The starting design is a 67-residue, three-helix minibinder, and its target is a bacterial protein of the SRPBCC family.

Target: MFAIGFKKKLEASYSIGEKVYKGRVNQHQALIKKEPEEVCRILVDPEQIKRWCPVEQISVEIVTPGEFRVGTRSHFRLNFRIQPEWDSEVIHLERNRQIISEFLNGIFEGGIEIWDLKRVEFGTEVTHTLVYQIKRMIYRIGWFLLGGEKKHNELTELALLRLKSLLEGTSS

Starting design: SATAEFLDFLAKNDDFRDFLRDNIDEVFSAAADITAAARAADPDISDEDIDKLIQAYLYQSFLRSRQ

The predicted pose of the binder on its target:
Amino acid sequence: MFAIGFKKKLEASYSIGEKVYKGRVNQHQALIKKEPEEVCRILVDPEQIKRWCPVEQISVEIVTPGEFRVGTRSHFRLNFRIQPEWDSEVIHLERNRQIISEFLNGIFEGGIEIWDLKRVEFGTEVTHTLVYQIKRMIYRIGWFLLGGEKKHNELTELALLRLKSLLEGTSS
Amino acid sequence: SATAEFLDFLAKNDDFRDFLRDNIDEVFSAAADITAAARAADPDISDEDIDKLIQAYLYQSFLRSRQ
Repeated sequence: MFAIGFKKKLEASYSIGEKVYKGRVNQHQALIKKEPEEVCRILVDPEQIKRWCPVEQISVEIVTPGEFRVGTRSHFRLNFRIQPEWDSEVIHLERNRQIISEFLNGIFEGGIEIWDLKRVEFGTEVTHTLVYQIKRMIYRIGWFLLGGEKKHNELTELALLRLKSLLEGTSS
Repeated sequence: SATAEFLDFLAKNDDFRDFLRDNIDEVFSAAADITAAARAADPDISDEDIDKLIQAYLYQSFLRSRQ
């Protein structure tokens, strides 16, 4: 089933409040045959992340206690030989429609991650967008030498596939 | 810029690219050490100037590896 699409990279600017986020755009889409409310509930649930995030390669944890909200922080760790860690913070939330988080540190510091949930005839069109610049030379070297873009695409596609499988109740 | 030229050289030189890839843990460690030392010596040093120090170190390390 080829339900996940990849959009060719473009540069873009996104304005959220008074802040402008510029950079390259990496975008992936999946059709999930569930309502946006069901999809969103799984995306924001700290206990469900391990079921769809490819934890063998990347660990993600919602670390702010309480209801998911603007200001909620998440912690990330790559589970490779070098285990970099970084944090994000939710800066915009339209429940069941859009979640935007800013990266506070690490390779994508100052960039954003956007989850868009669009109700469509057969369910939800989920779009994951990364808007980023890699500003420090050493991170750009690592990104180039270690195939960072390819790795990010593989992880995002796998996460979306697992999210789809989890919500639709399919295996494999 | 100096960083752009360094990255272009890295993209075009297979031996240099392989050297850095093969020693990537040491590359990141050296970058961290150089950054910390540079900022301790000059708190106002720019990231660009720190990057030039790292570039020079990595290139000299490569040249030594070829001897």

Below, residues numbered 80 and above are the target's, and lower numbers are the binder's. The binder sits against a largely hydrophobic target helix running from M137 to L146. From binder helix 1, T3, F6, L7 and L10 cover M137, R140, I141, F144 and L145. In helix 2, R17 lies against F144 and L145, R21 hydrogen-bonds to the L145 backbone, and D25, F28 and A31 cover I138 and the loop residue I82. Helix 3 meets M137, and its D51 forms a salt bridge with R136.

All structures and binding effects here come from evaluating computer-generated interfaces, not from measurement. Each round makes replacements in the template, the best design so far.

## Round 1

A4E is predicted to be equivalent to the template. In helix 1, A4 has no lasting target contact, whereas glutamate forms a salt bridge with R140. Meanwhile L10 loses I141, which may offset any gain. The template is unchanged.

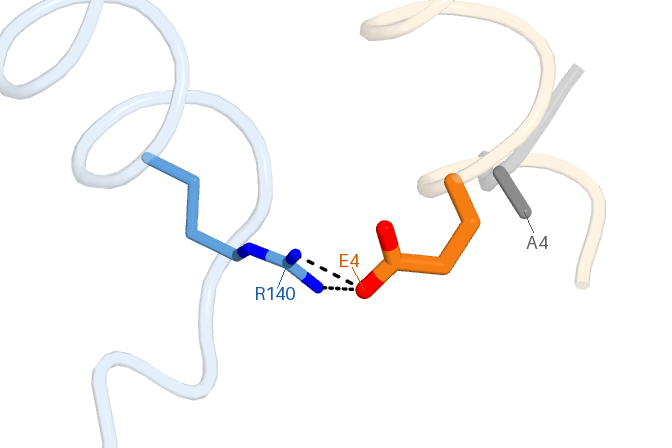
A4E near target R140, with the old side chain gray, the new one orange and target residues blue. Only one of the repeated predictions is pictured each time, with dashes for its possible hydrogen bonds; the description keeps to bonds found in a majority of the models.

## Round 2

The predicted outcome of L7R+A11N+R21T is a loss. The pose shifts: position 7 moves from R140 to L145, position 11 loses its light touch on F144, and T21 only grazes L146, without the hydrogen bond to the L145 backbone. New contacts form along helix 2, but R17 leaves F144 and L145, and F28 leaves I82. Polar groups facing a hydrophobic surface may be responsible, as may the lost bond. None of the three is kept.

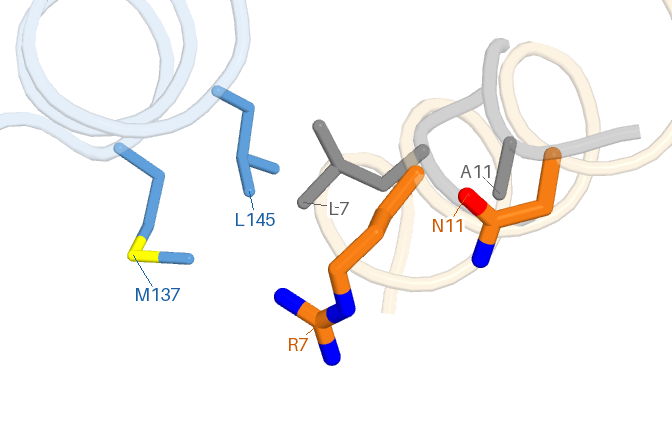
L7R and A11N with target M137 and L145, the old binder laid onto the new pose.

## Round 3

With L7M, the binder is predicted to hold the target more tightly. Leucine rests against R140; methionine keeps that contact and also reaches I141. Its longer, unbranched side chain probably follows the nonpolar surface more closely. M7 enters the template.

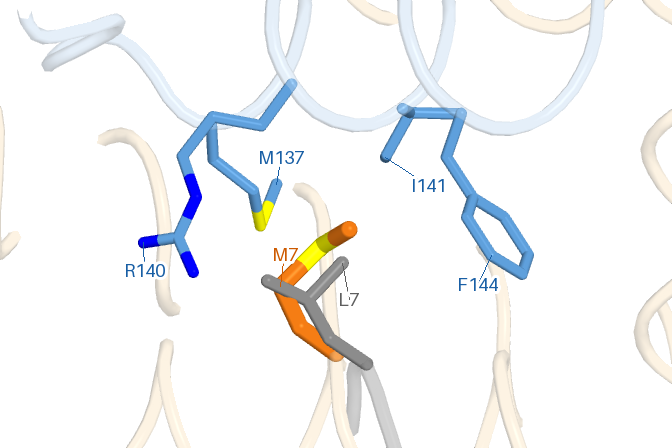
L7M among target M137, R140, I141 and F144.

## Round 4

D25S+R39Y+Q55H is a probable impairment of modelled binding. In the current template, D25 of helix 2 forms a salt bridge with R81, which serine cannot supply. Y39 removes a positive charge near R136 but makes no lasting contact, and H55 lies against M137 as glutamine does. The missing bridge is a plausible cause, though it is not tested alone. The template stays.

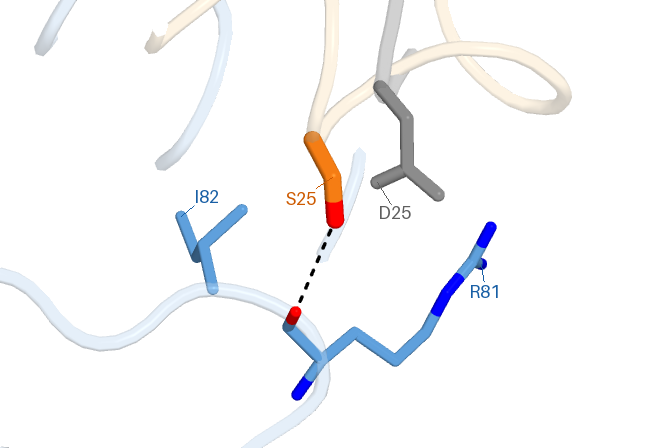
D25S beside target R81 and I82.

## Round 5

Against the template, M7K+V27T+D51Q is predicted to lose heavily. The variant has no reliable placement on the target, so we can reason only from the old contacts. Lysine puts a positive charge where M7 meets R140 and I141, and threonine adds polarity where V27 brushes I138. Glutamine neutralizes D51, which hydrogen-bonds to the M137 backbone. Any could contribute, and all are dropped.

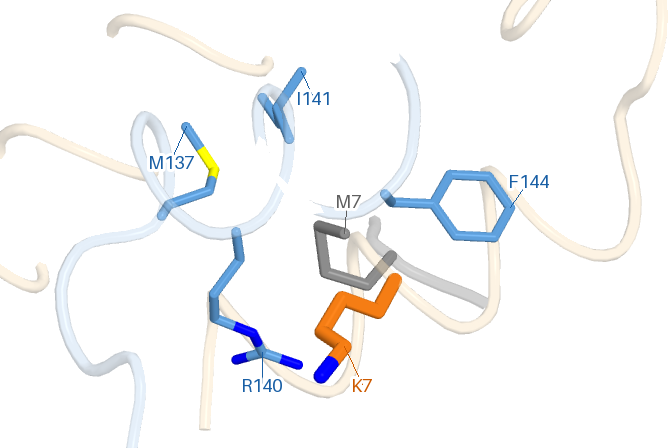
M7K with target M137, R140, I141 and F144, the variant laid onto the earlier pose.

## Round 6

T3R+D25E+R66Q is predicted to be better than the template. T3 meets only M137; arginine also hydrogen-bonds to the K135 backbone and lies along R140, despite their like charges. E25 retains the salt bridge with R81 and, being longer than aspartate, also rests against that residue. Position 66 stays off the interface.

Elsewhere, M7 gains M137 and F144, R21 forms a backbone hydrogen bond with R81, and I54 leaves M137. Greater reach at positions 3 and 25 may explain the gain, but the credit cannot be divided. All three are carried forward.

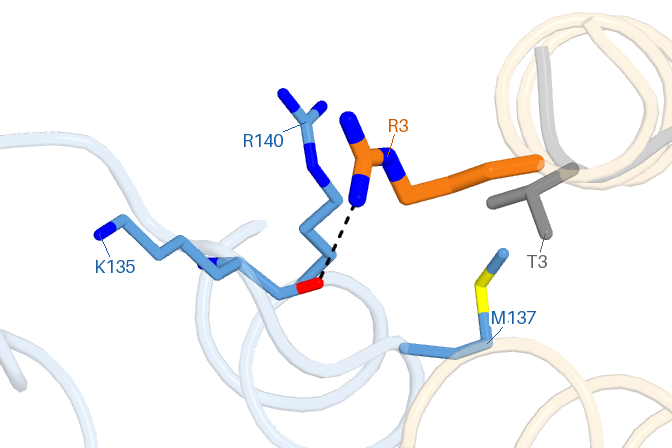
T3R with target K135, M137 and R140.

## Round 7

The predicted outcome of A31R is a large loss. Alanine in helix 2 sits against I138, while the arginine variant finds no dependable binding arrangement. A long, charged side chain probably cannot fit this close, nonpolar contact. A31 stays.

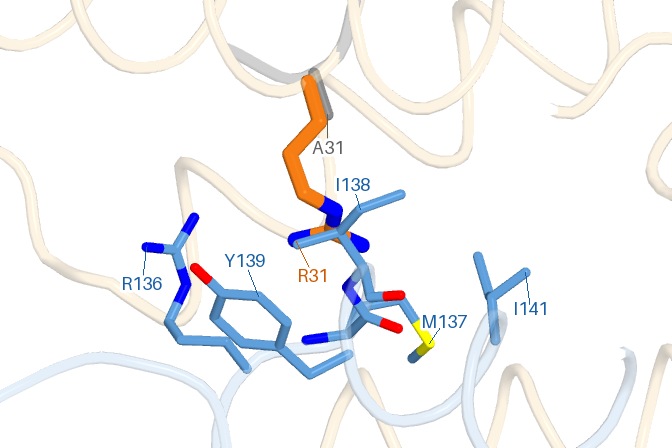
A31R with target R136, M137, I138, Y139 and I141, the variant laid onto the earlier pose.

## Round 8

With M7Q+A11L+R17W+L58M, the binder is predicted to bind far more loosely, and its position becomes uncertain. Glutamine makes position 7 polar where methionine spans M137, R140, I141 and F144. Leucine and tryptophan add bulk where A11 and R17 meet F144, while L58 has only a glancing contact with I141 to lose. Polarity and crowding are both possible causes. The template is retained.

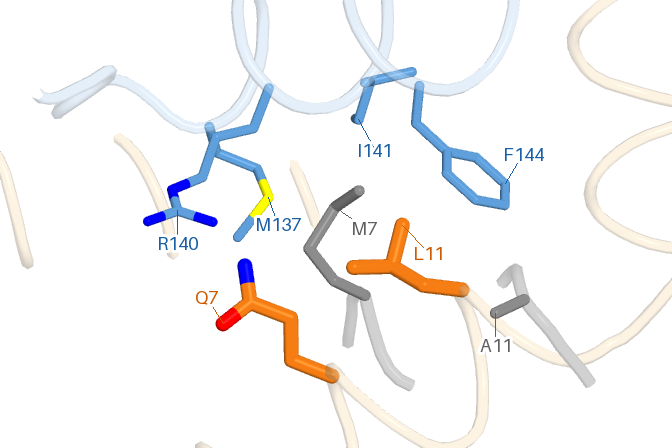
M7Q and A11L with target M137, R140, I141 and F144, the variant laid onto the earlier pose.

## Round 9

L10F+L20Q+V27A is a severe impairment in the prediction, leaving no trustworthy pose. L10 sits among I141, F144 and L145, where a rigid ring may fit poorly. L20 and V27 touch the target only lightly, but making one polar and the other smaller could also weaken the binder's own core. None is adopted.

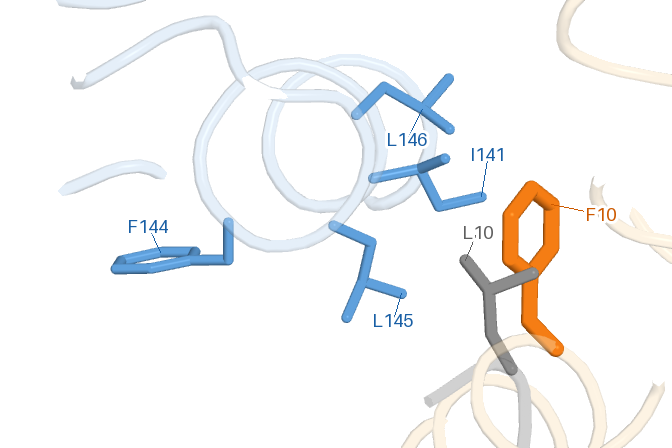
L10F among target I141, F144, L145 and L146.

## Round 10

Against the template, F6Y+R17Y+D51H is expected to lose by a wide margin. No convincing complex emerges. Tyrosine adds a hydroxyl where F6 meets M137 and I141, and a ring replaces the flexible R17 beside F144 and L145. Histidine removes the carboxylate that pairs with R136 and accepts a hydrogen bond from the M137 backbone. The effects cannot be separated, and the template stands.

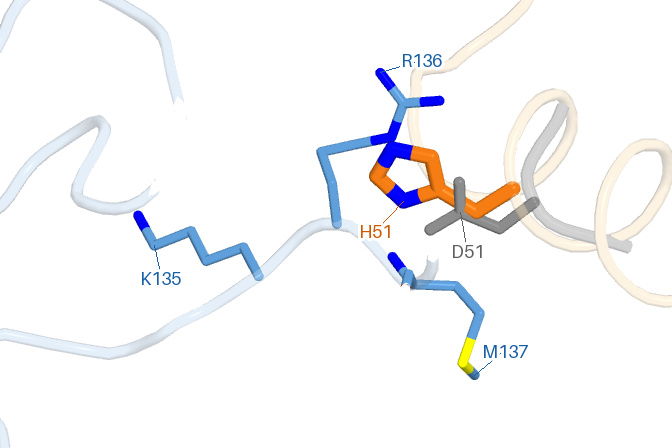
D51H with target K135, R136 and M137, the variant laid onto the earlier pose.

## Round 11

I24L is predicted to be about equivalent to the template. Both isomers contact I82 and L146 from helix 2, and leucine adds R81 without evident benefit. This spot seems to accept either hydrophobic shape. I24 remains.

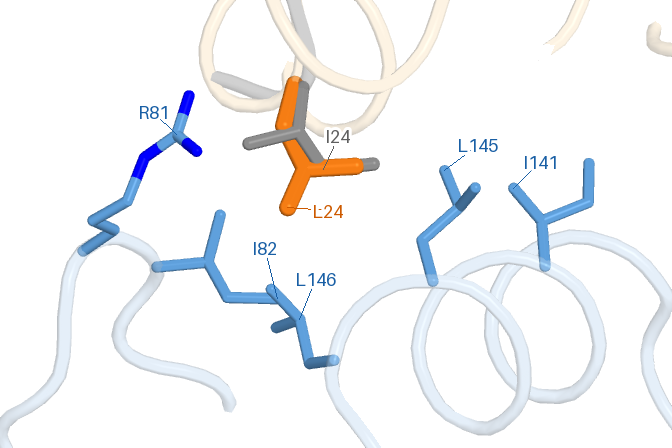
I24L with target R81, I82, I141, L145 and L146.

## Round 12

The predicted outcome of A4E+K12S+P43G+Q55V is an improvement. E4 again bridges to R140, and valine replaces glutamine against M137, a nonpolar partner for a nonpolar residue. Position 12 and loop position 43 have no lasting target contact before or after. D47 gains a salt bridge with R136, while R3 comes away from R140.

Since A4E alone is a predicted tie in round 1, the gain probably depends on the other replacements or the new context. All four join the template.

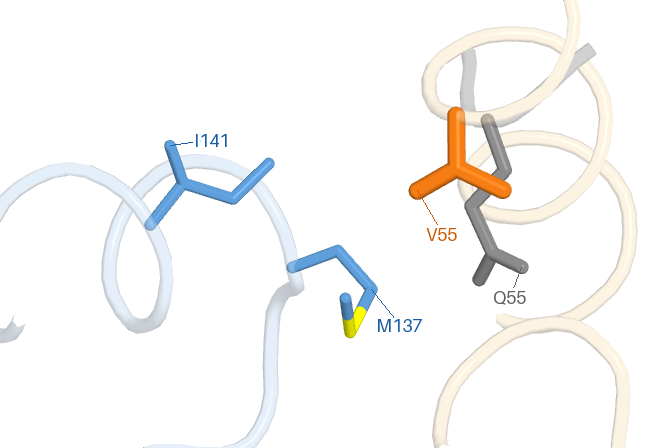
Q55V beside target M137 and I141.

## Round 13

With E4S+M7F+E25D+D51E, the binder is predicted to bind much more weakly. Serine gives up the bridge to R140, and F7 trades F144 for I141. D25 keeps its salt bridge but no longer lies along R81. E51 still touches M137, yet loses both R136 and the backbone hydrogen bond, suggesting that length matters here as well as charge. L10, A11 and I24 also lose hydrophobic contacts. The set is discarded.

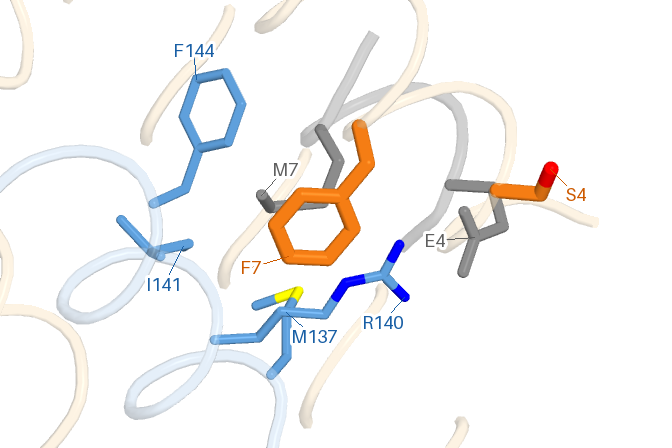
M7F and E4S with target M137, R140, I141 and F144.

## Round 14

F6L+A11G+E25K+L58E is a major impairment of computed binding, and the pose is unresolved. Leucine shrinks the side chain facing I141, and glycine removes the methyl group facing F144. Lysine turns attraction to R81 into likely repulsion, while E58 brings a charge near hydrophobic I141. Each is a plausible liability, and none is kept.

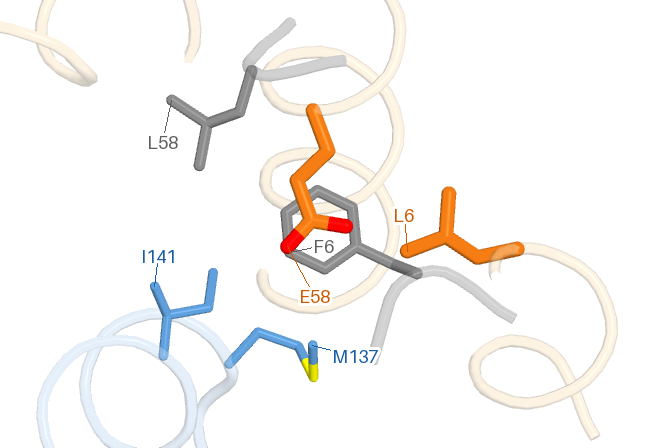
F6L and L58E with target M137 and I141, the variant laid onto the earlier pose.

## Round 15

Against the template, F6W+L20F+R21E is predicted to lose badly. W6 leaves I141 and merely skims M137. F20 makes fuller contact than leucine, reaching I138, I141 and L146. E21 keeps the backbone hydrogen bond with R81 but loses the bond to L145, where glutamate cannot donate as arginine does. R17 also loses F144, F28 loses G142, and D47 its bridge to R136. One fuller contact apparently cannot repay these losses, and the template holds.

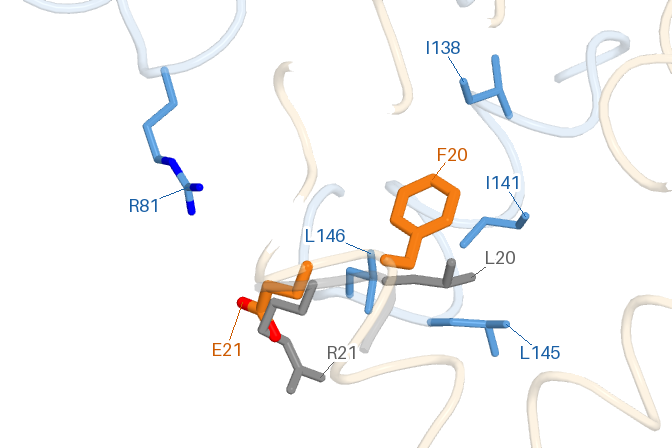
L20F and R21E with target R81, I138, I141, L145 and L146.

## Round 16

A31V is predicted to be far worse than the template. Valine still touches I138, but L10 loses I141, R17 loses L145 and I24 loses I82. Together with A31R, this suggests a size limit: even modest extra bulk may prop the surfaces apart. Alanine is retained.

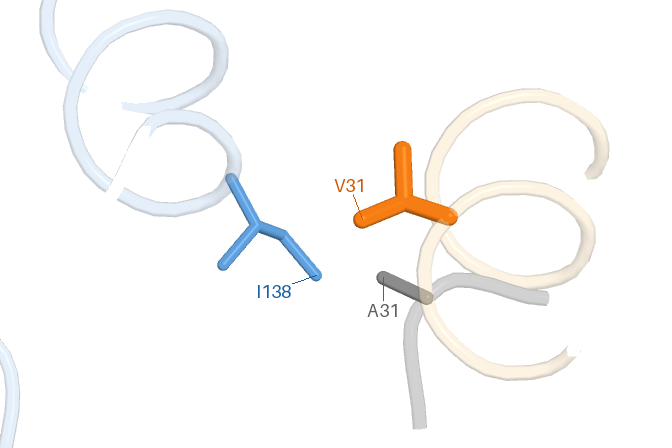
A31V against target I138.

## The final design

The best design is the template from round 12, carrying T3R+A4E+L7M+K12S+D25E+P43G+Q55V+R66Q. Its modelled interface is confident, and it is predicted to bind far better than the start.

Final design: SAREEFMDFLASNDDFRDFLRDNIEEVFSAAADITAAARAADGDISDEDIDKLIVAYLYQSFLRSQQ

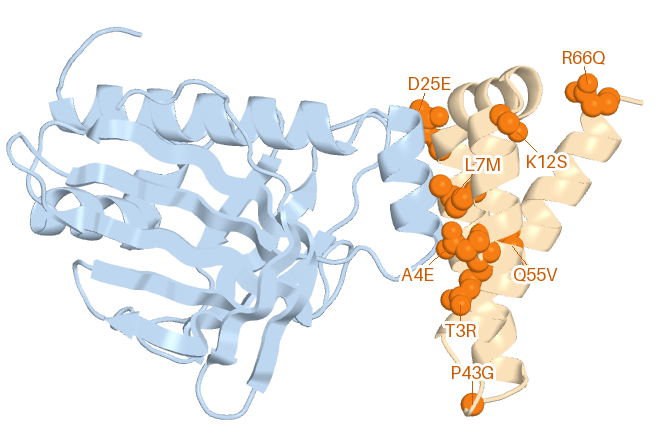
The final complex, with the target pale blue, the binder pale orange and side chains that differ from the start as orange spheres.

## What the target wants

The predictions favor close nonpolar cover of the target helix, supplied by binder F6, M7, L10, A11, F28, A31 and V55, with R17 along F144 and L145. Single replacements give the clearest guidance: flexible methionine at 7, small alanine at 31, and either isoleucine or leucine at 24, beside I82.

Around this patch, the favored design meets the target's arginines with acids: E4 at R140, E25 at R81, and D47 and D51 at R136. R21 supplies a hydrogen bond to the L145 backbone.

The clearest thing to avoid is bulk at 31. With less certainty, because these replacements come in groups, the predictions also disfavor polar, charged or aromatic residues at 7, loss of the acid at 25, and replacing F6, R17, R21 or D51.